The target is a LuxR C-terminal-related transcriptional regulator from Niveibacterium, possibly a single domain of it.

Target sequence: MHPACEVIATDTAPRAVLTAREQQVLNAVMRGERNREIAQALQISVKTVEHHRATLMRKAGARTAADLAARVLSGRLRIVTNKPVVT

Starting minibinder: SPSKPVTLSMRVGKEYTLLVRAREEELPDGIRFTVERAAVLPLAGTRNFLAKMTFEVKKSDSRRERRRKIRRALRILFRKPMEEIKKREAQ

Predicted structure:
């Protein structure tokens, strides 16, 4: 049995524009990693992780990781990475 | 028992995180997950999917066994969508 997937358009949803580091922290938070685990994986201090986490949550207008996940999954929020483009 | 919403997730390669909304239903001998929606968190953006799949884990499964089974089920569900996304990103 082959599962069915259909892409949903979200181009009208509000955007949260994250730095590459904030996006890395966001991905780890969404995977349920704790701040100490994130710090080890990214080779930065726990305090720096806490800073990135606070900033990305503020940019997203989300109070909790669960709230952020719900908004992304419902298509009510888009995450855009402000990644340097190397051409 | 009644179902409740749950968020599942896994790493896909180095760059992506698959985020999944499902409903969790407790069974006499385990837990049934019914996947409803997913999103992919690439560095460049977010893609959403409507998805349908159910799978079950047993009460006897350890925490690690449950996690492994969930990840396997999600890999099956999103194999083709993730291949398509990777192809588009390579262009």
């Amino acid at each position: 049995m082959h599962p069915a997937c259909e892409v949903i358009a979200t181009d009208t949803a509000p955007r949260a524009v994250l730095t590459a580091r904030e996006q890395q922290v966001l991905n780890a938070v969404m995977r349920g990693e704790r701040n100490r685990e994130i710090a080890q994986a990214l080779q930065i201090s726990v305090k720096t992780v806490e800073h990135h986490r606070a900033t990305l949550m503020r940019k997203a207008g989300a109070r909790t990781a669960a709230d952020l996940a719900a908004r992304v999954l419902s298509g009510r929020l888009r995450i855009v990475t402000n990644k340097p483009v190397v051409t | 028992s009644p179902s409740k919403p749950v968020t599942l997730s896994m790493r896909v390669g180095k760059e992506y995180t698959l985020l999944v909304r499902a409903r969790e239903e407790e069974l006499p001998d385990g837990i049934r997950f019914t996947v409803e929606r997913a999103a992919v968190l690439p560095l460049a953006g977010t893609r959403n999917f409507l998805a349908k799949m159910t799978f079950e884990v047993k009460k006897s499964d350890s925490r690690r066994e449950r996690r492994r089974k969930i990840r396997r089920a999600l890999r099956i569900l999103f194999r083709k969508p993730m291949e398509e996304i990777k192809k588009r990103e390579a262009q």

All structures here were modeled, so every effect on binding is a prediction rather than a measurement.

## Variant 1: L43N

L43N was predicted to leave binding about the same. The loop leucine had rested against the target's Q23 and made a backbone hydrogen bond to T81, whereas asparagine lay against R78 and paired backbones with I79. Binder T46 lost its own bond to I79, so the trade may have evened out. The starting sequence remained the working design.

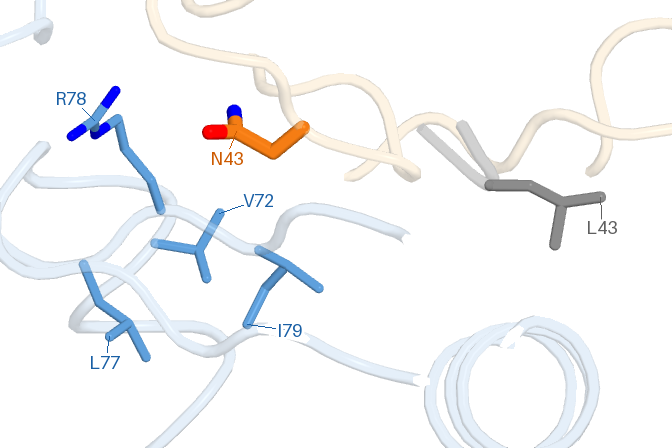
L43N near target V72, L77, R78 and I79, with the old binder laid onto the new pose (old side chain gray, new orange, target blue). Throughout, dashed lines are the polar contacts of just the one model drawn; the text counts only contacts that most of the models share.

## Variant 2: F49L

F49L was favored by the calculation and became the working design. On the binder's fourth strand, phenylalanine had spread across the target's C5, E6 and V7, while the smaller leucine touched only V7. A salt bridge between binder R11 and target E33 also disappeared, so the contacts do not explain the gain.

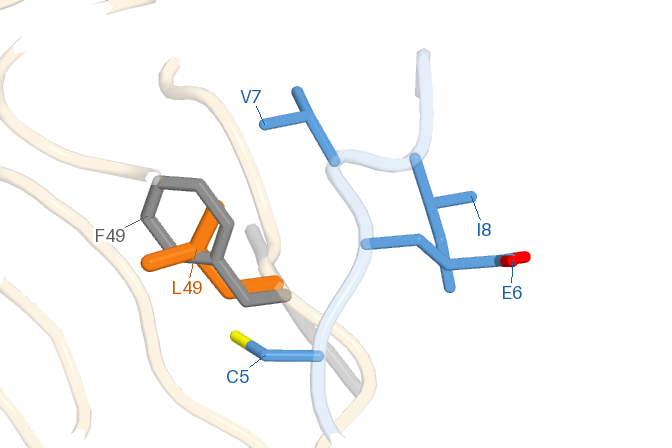
F49L beside target C5, E6, V7 and I8.

## Variant 3: S9T/R21Q

S9T/R21Q was predicted to weaken binding greatly. On the binder's first two strands, S9 had hydrogen-bonded to the backbone of target M30 and R21 had leaned on L73. The variant could not be placed reliably on the target, leaving no new contacts to interpret, and it was dropped.

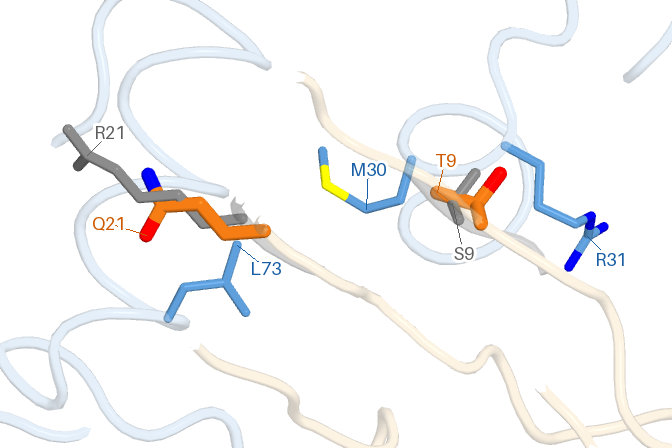
S9T/R21Q with target M30, R31 and L73.

## Variant 4: S9T

S9T alone was also expected to make a much weaker binder. Threonine only grazed the target's M30 and R31, and serine's hydrogen bond was gone. Its extra methyl group may have kept the hydroxyl from taking the same position. The edit was discarded, and could by itself account for the previous result.

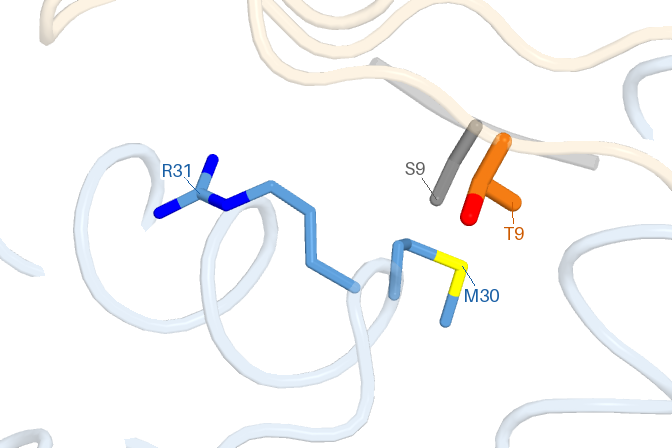
S9T next to target M30 and R31.

## Variant 5: T46V

T46V was disfavored by the calculation and set aside. On the fourth strand, threonine had touched the target's R78 and hydrogen-bonded to the I79 backbone. Valine, similar in shape but lacking the hydroxyl, found no lasting contact, and binder K52 lost its backbone pairing with target A4. In this pose, the hydroxyl seemed to help hold the strand down.

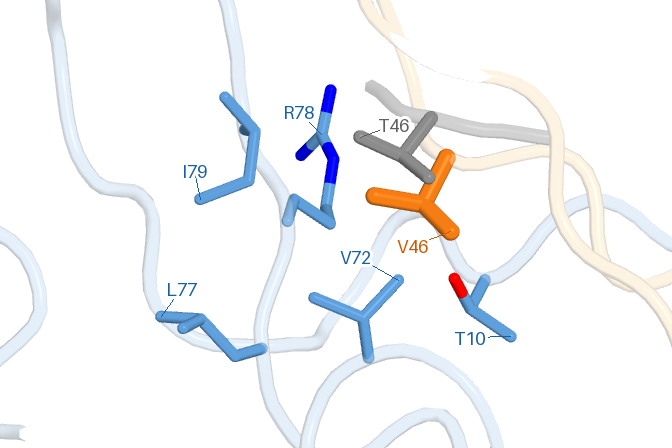
T46V with target T10, V72, L77, R78 and I79.

## Variant 6: R47E/A51L

R47E/A51L, both on the fourth strand, was predicted to weaken binding and was not kept. Glutamate settled against the target's V7, which arginine had only brushed, and leucine met C5 as alanine had. However, binder T46 lost its bond to target I79, and binder F78 left C5. The strand may have shifted, though neither edit could be singled out.

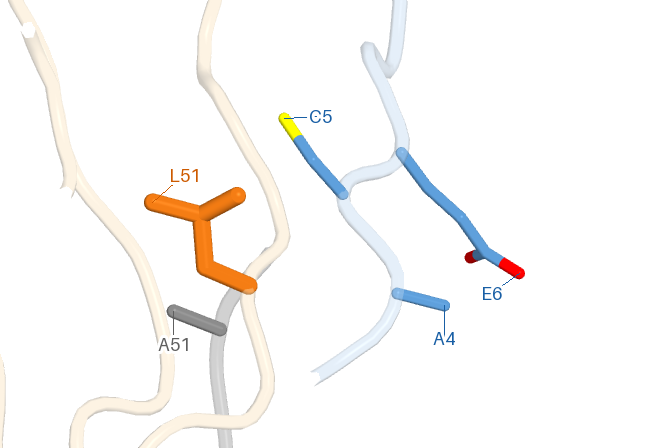
A51L beside target A4, C5 and E6.

## Variant 7: A39L/L50R

A39L/L50R was expected to be a weaker binder. On the third strand, leucine reached the target's V72 more fully than alanine had, while arginine at 50 preserved the backbone pairing with E6 and the contact with I8. Despite some gains elsewhere, the bond from binder T46 to target I79 vanished again, a possible cause. The working design stayed unchanged.

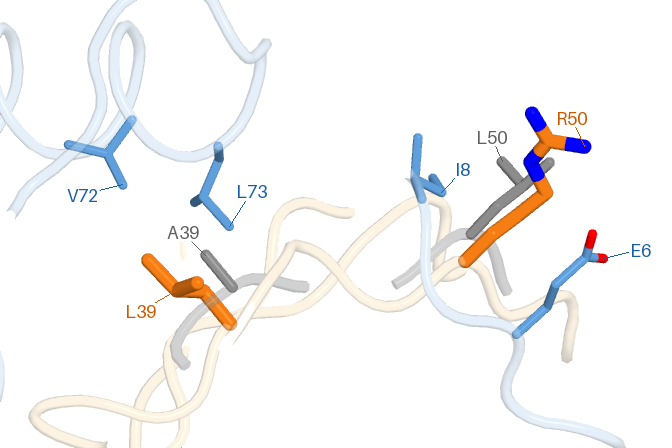
A39L/L50R with target E6, I8, V72 and L73.

## Variant 8: P42S/L50E

P42S/L50E was strongly favored by the calculation, and both edits joined the working design. The loop proline had rested on the target's Q23. Serine, which has the backbone NH that proline lacks, made a backbone hydrogen bond to N27, and neighboring binder L41 settled against target L26 and N27.

Glutamate at 50 kept leucine's contacts with the target's E6 and I8, although it brought a like charge near E6. The reseated loop is a plausible source of the gain, but the edits were not tested separately.

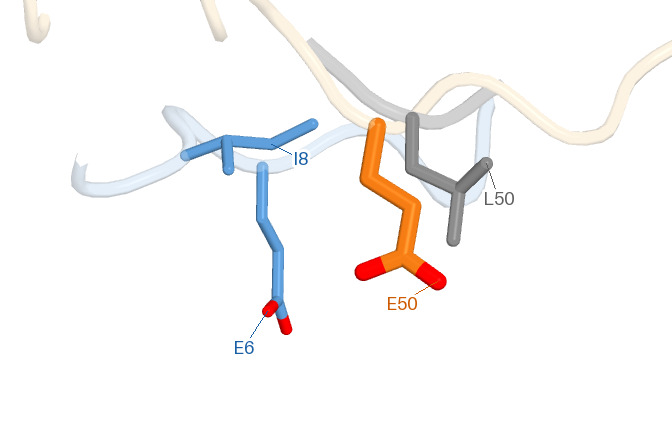
L50E beside target E6 and I8.

## Variant 9: L19F

L19F was predicted to weaken binding sharply and was discarded. On the second strand, leucine had nestled against the target's A69 and L73, but phenylalanine lay against M30 and R31 instead. Binder S9 lost its hydrogen bond to target M30, and binder R11 its salt bridge to E33. The ring was probably too bulky for leucine's place and disturbed its neighbors.

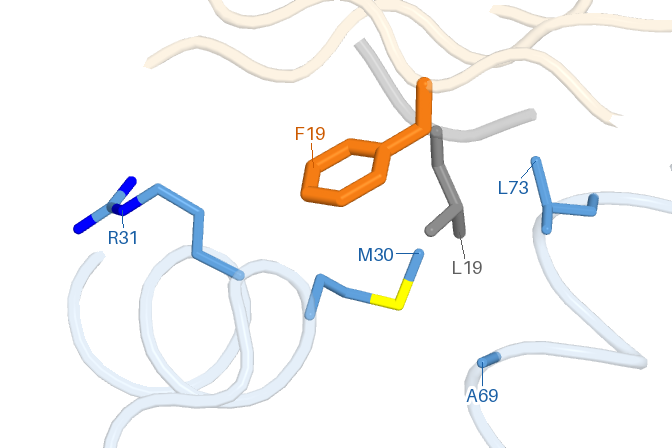
L19F among target M30, R31, A69 and L73.

## Variant 10: P81F

P81F was disfavored by the calculation and left behind. Proline in the binder's helix had sat against the target's C5, whereas phenylalanine merely skimmed V7. Binder A44 also lost its backbone bonds to target T81, suggesting that the large ring altered the fit well beyond its own position.

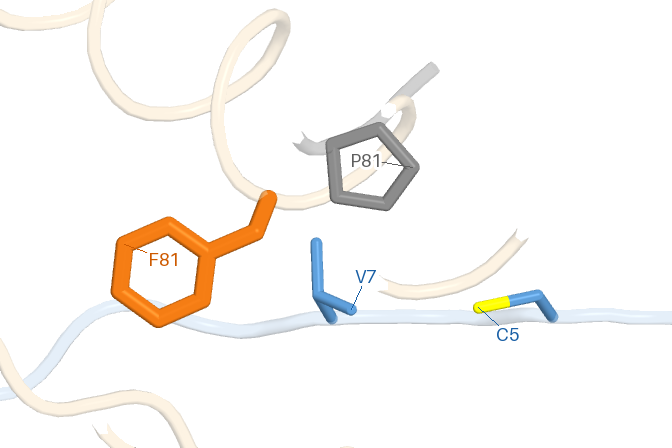
P81F near target C5 and V7.

## Variant 11: T17M/A44E

T17M/A44E was expected to be a weaker binder and was not adopted. On the second strand, methionine touched the target's M30 and R31 but could not reproduce threonine's hydrogen bond to R31. In the loop, glutamate kept the backbone bonds to target T81 and added a salt bridge to K83. That gain may have been outweighed by losing threonine's bond and the one from binder S9 to target M30.

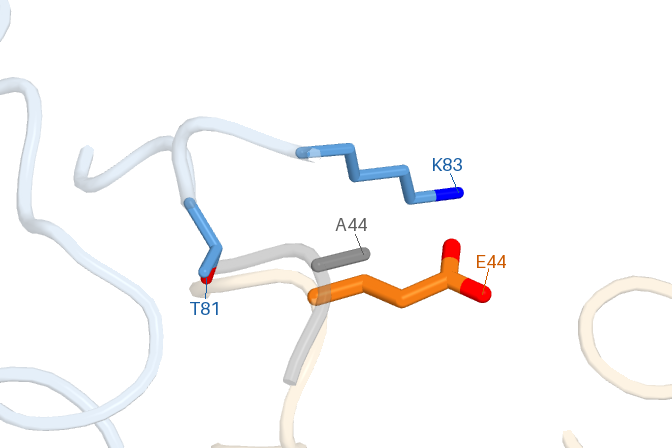
A44E with target T81 and K83.

## Variant 12: R37P

R37P was predicted to weaken binding severely and was dropped. Arginine had lain across the target's L73 and S74, and with proline no dependable binding arrangement emerged. Proline removes both the long side chain and a backbone hydrogen-bond donor, so it may have distorted the binder's third strand as well.

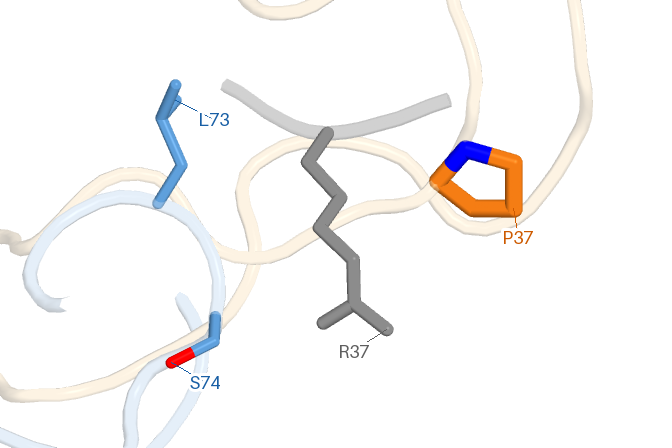
R37P near target L73 and S74, with the variant laid onto the earlier design's pose.

## Variant 13: T46V

T46V, now in a design carrying P42S/L50E, was predicted to strengthen binding and entered the working design. By this stage, threonine sat against the target's V72 and I79 and paired backbones with I79. Valine kept all of that, giving up only the side-chain hydrogen bond. Unlike in variant 5, the backbone already held this position, which probably let a nonpolar side chain benefit from its nonpolar neighbors.

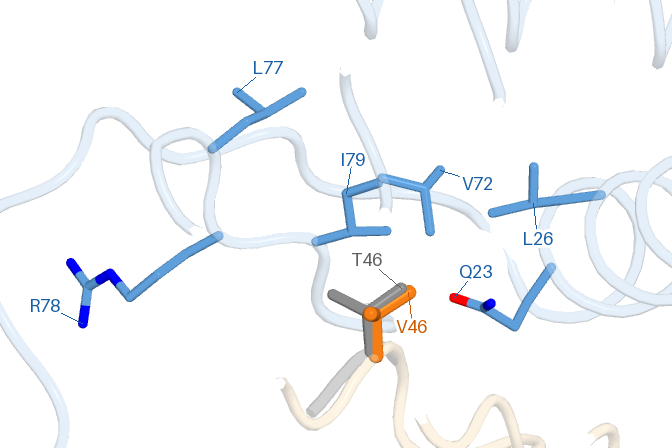
T46V with target Q23, L26, V72, L77, R78 and I79.

## Variant 14: S9R/E50M

S9R/E50M was heavily disfavored by the calculation and was not kept. Arginine hydrogen-bonded to the target's M30 backbone and touched R31, where serine had by now been making only faint contact. Methionine, however, lost glutamate's backbone pairing with target E6, and binder N48 and A44 came unpaired from target I8 and T81. That loosening probably mattered most, whichever edit caused it.

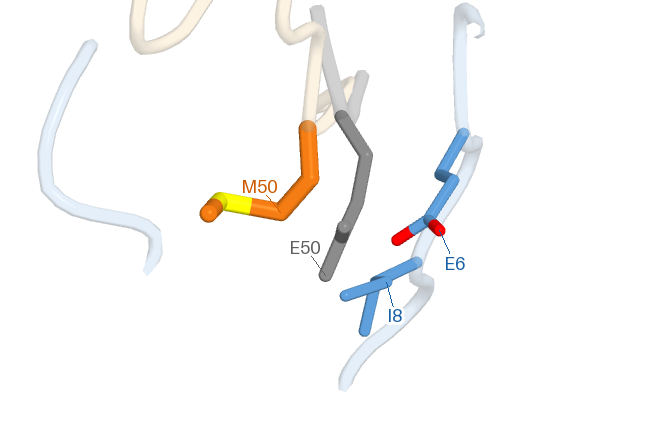
E50M beside target E6 and I8.

## Variant 15: G45F/I76F

G45F/I76F was expected to be a far weaker binder and was discarded. In the helix, phenylalanine met the target's P3 just as isoleucine had. In the loop, glycine's backbone bond to target T81 disappeared, along with those from binder L43 and A44. Glycine allows backbone angles that phenylalanine resists, making G45F the likelier culprit, though it was not tested alone.

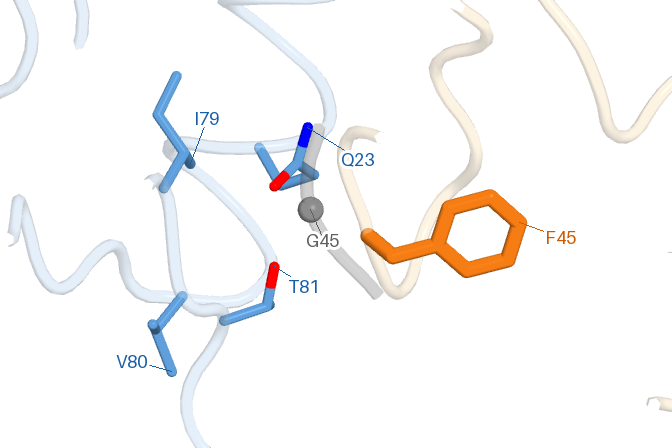
G45F with target Q23, I79, V80 and T81.

## Variant 16: S9T

This time, S9T was predicted to make little difference to binding. Threonine leaned on the target's R31, which serine had hardly reached. In contrast to variant 4, serine had no hydrogen bond to target M30 left to lose, which may explain the tolerance. The working design kept its serine.

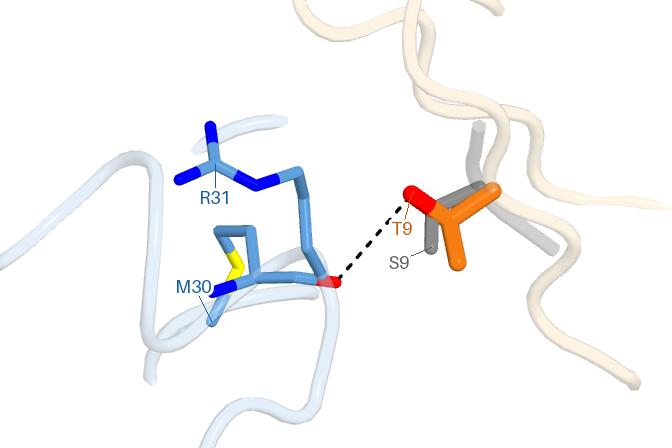
S9T alongside target M30 and R31.

## Variant 17: R21L/L49F

R21L/L49F was neither favored nor disfavored by the calculation, and was not carried forward. Leucine at 21 made firmer contact with the target's L73 than arginine had. The restored phenylalanine covered target C5, E6 and V7, as L49 now did too, while binder A51 and I85 lost touch with C5 and V7. Small gains and losses may have canceled.

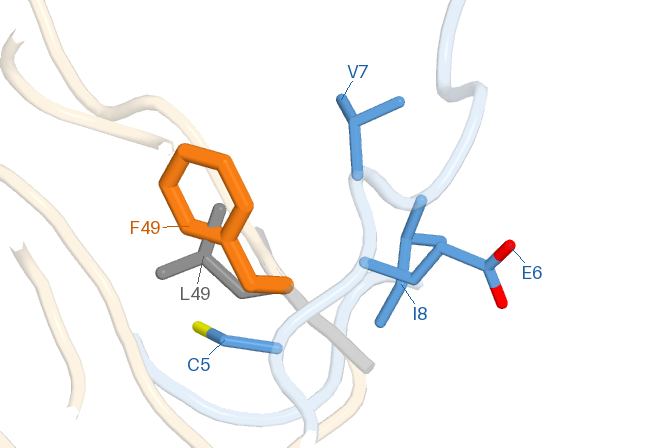
L49F beside target C5, E6, V7 and I8.

## Variant 18: A44E

A44E alone was expected to bind about as well as the working design, which stayed as it was. Glutamate kept alanine's backbone bonds to the target's T81, and the salt bridge to K83 did not reappear. This points toward T17M as the liability in variant 11, although the surrounding design had changed since then.

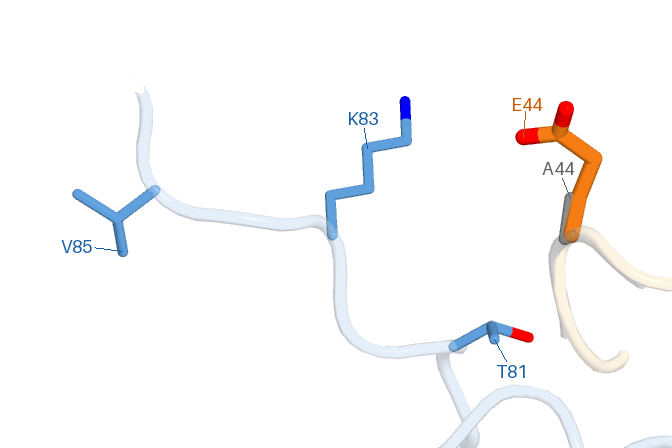
A44E with target T81, K83 and V85.

## Variant 19: N48R

N48R was predicted to weaken binding and was not retained. Arginine kept the fourth strand's backbone pairing with the target's I8 and lay along I8, S74 and G75, but lost asparagine's hydrogen bond to the V72 backbone. Binder M53 and I76 also left target P3. A short polar side chain seemed to suit this spot better than a long one.

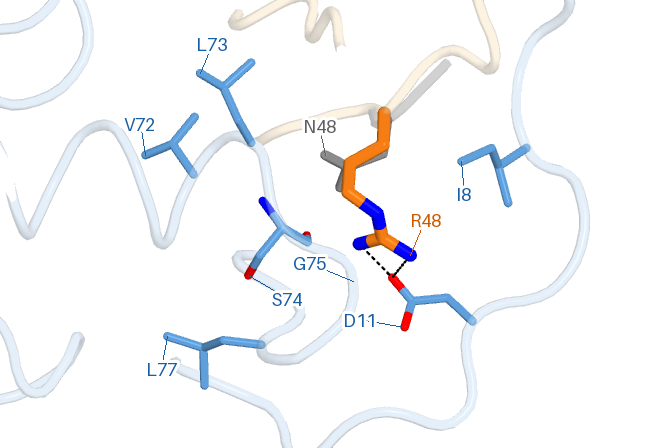
N48R among target I8, D11, V72, L73, S74, G75 and L77.

## What this target wants

The best design overall was variant 13, which carried P42S, T46V, F49L and L50E. It had a confidently modeled interface and was expected to be a much stronger binder than the starting sequence.

Final minibinder: SPSKPVTLSMRVGKEYTLLVRAREEELPDGIRFTVERAAVLSLAGVRNLEAKMTFEVKKSDSRRERRRKIRRALRILFRKPMEEIKKREAQ

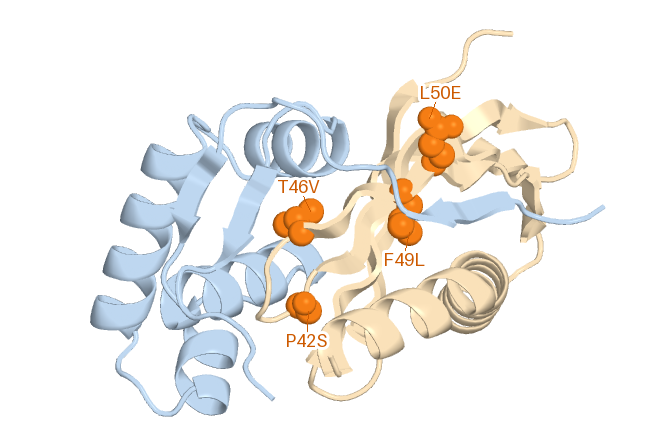
The final complex, with the target pale blue, the binder pale orange and the side chains that differ from the start as orange spheres.

Above all, the predictions favored intact backbone pairing. Binder N48, E50 and K52 paired with the target's I8, E6 and A4, V46 paired with I79, and the loop from S42 to G45 bonded to N27 and T81. The preferred loop had serine at 42, introduced together with glutamate at 50, and glycine at 45. Position 44 accepted alanine or glutamate.

Among side chains, the predictions favored modest nonpolar ones: binder L19 against target M30 and L73, L49 along C5 to V7, P81 against C5, and valine at 46 once its backbone was anchored. They also favored keeping N48 for its hydrogen bond to the target's V72 backbone, R37 against L73, and probably T17 for its bond to R31.

The changes to avoid were aromatic rings at binder positions 19, 81 and probably 45, proline at 37, and arginine at 48. Subtler swaps such as S9T and T46V depended on the surrounding pose, and added contacts were no sure sign of stronger predicted binding when existing hydrogen bonds were lost.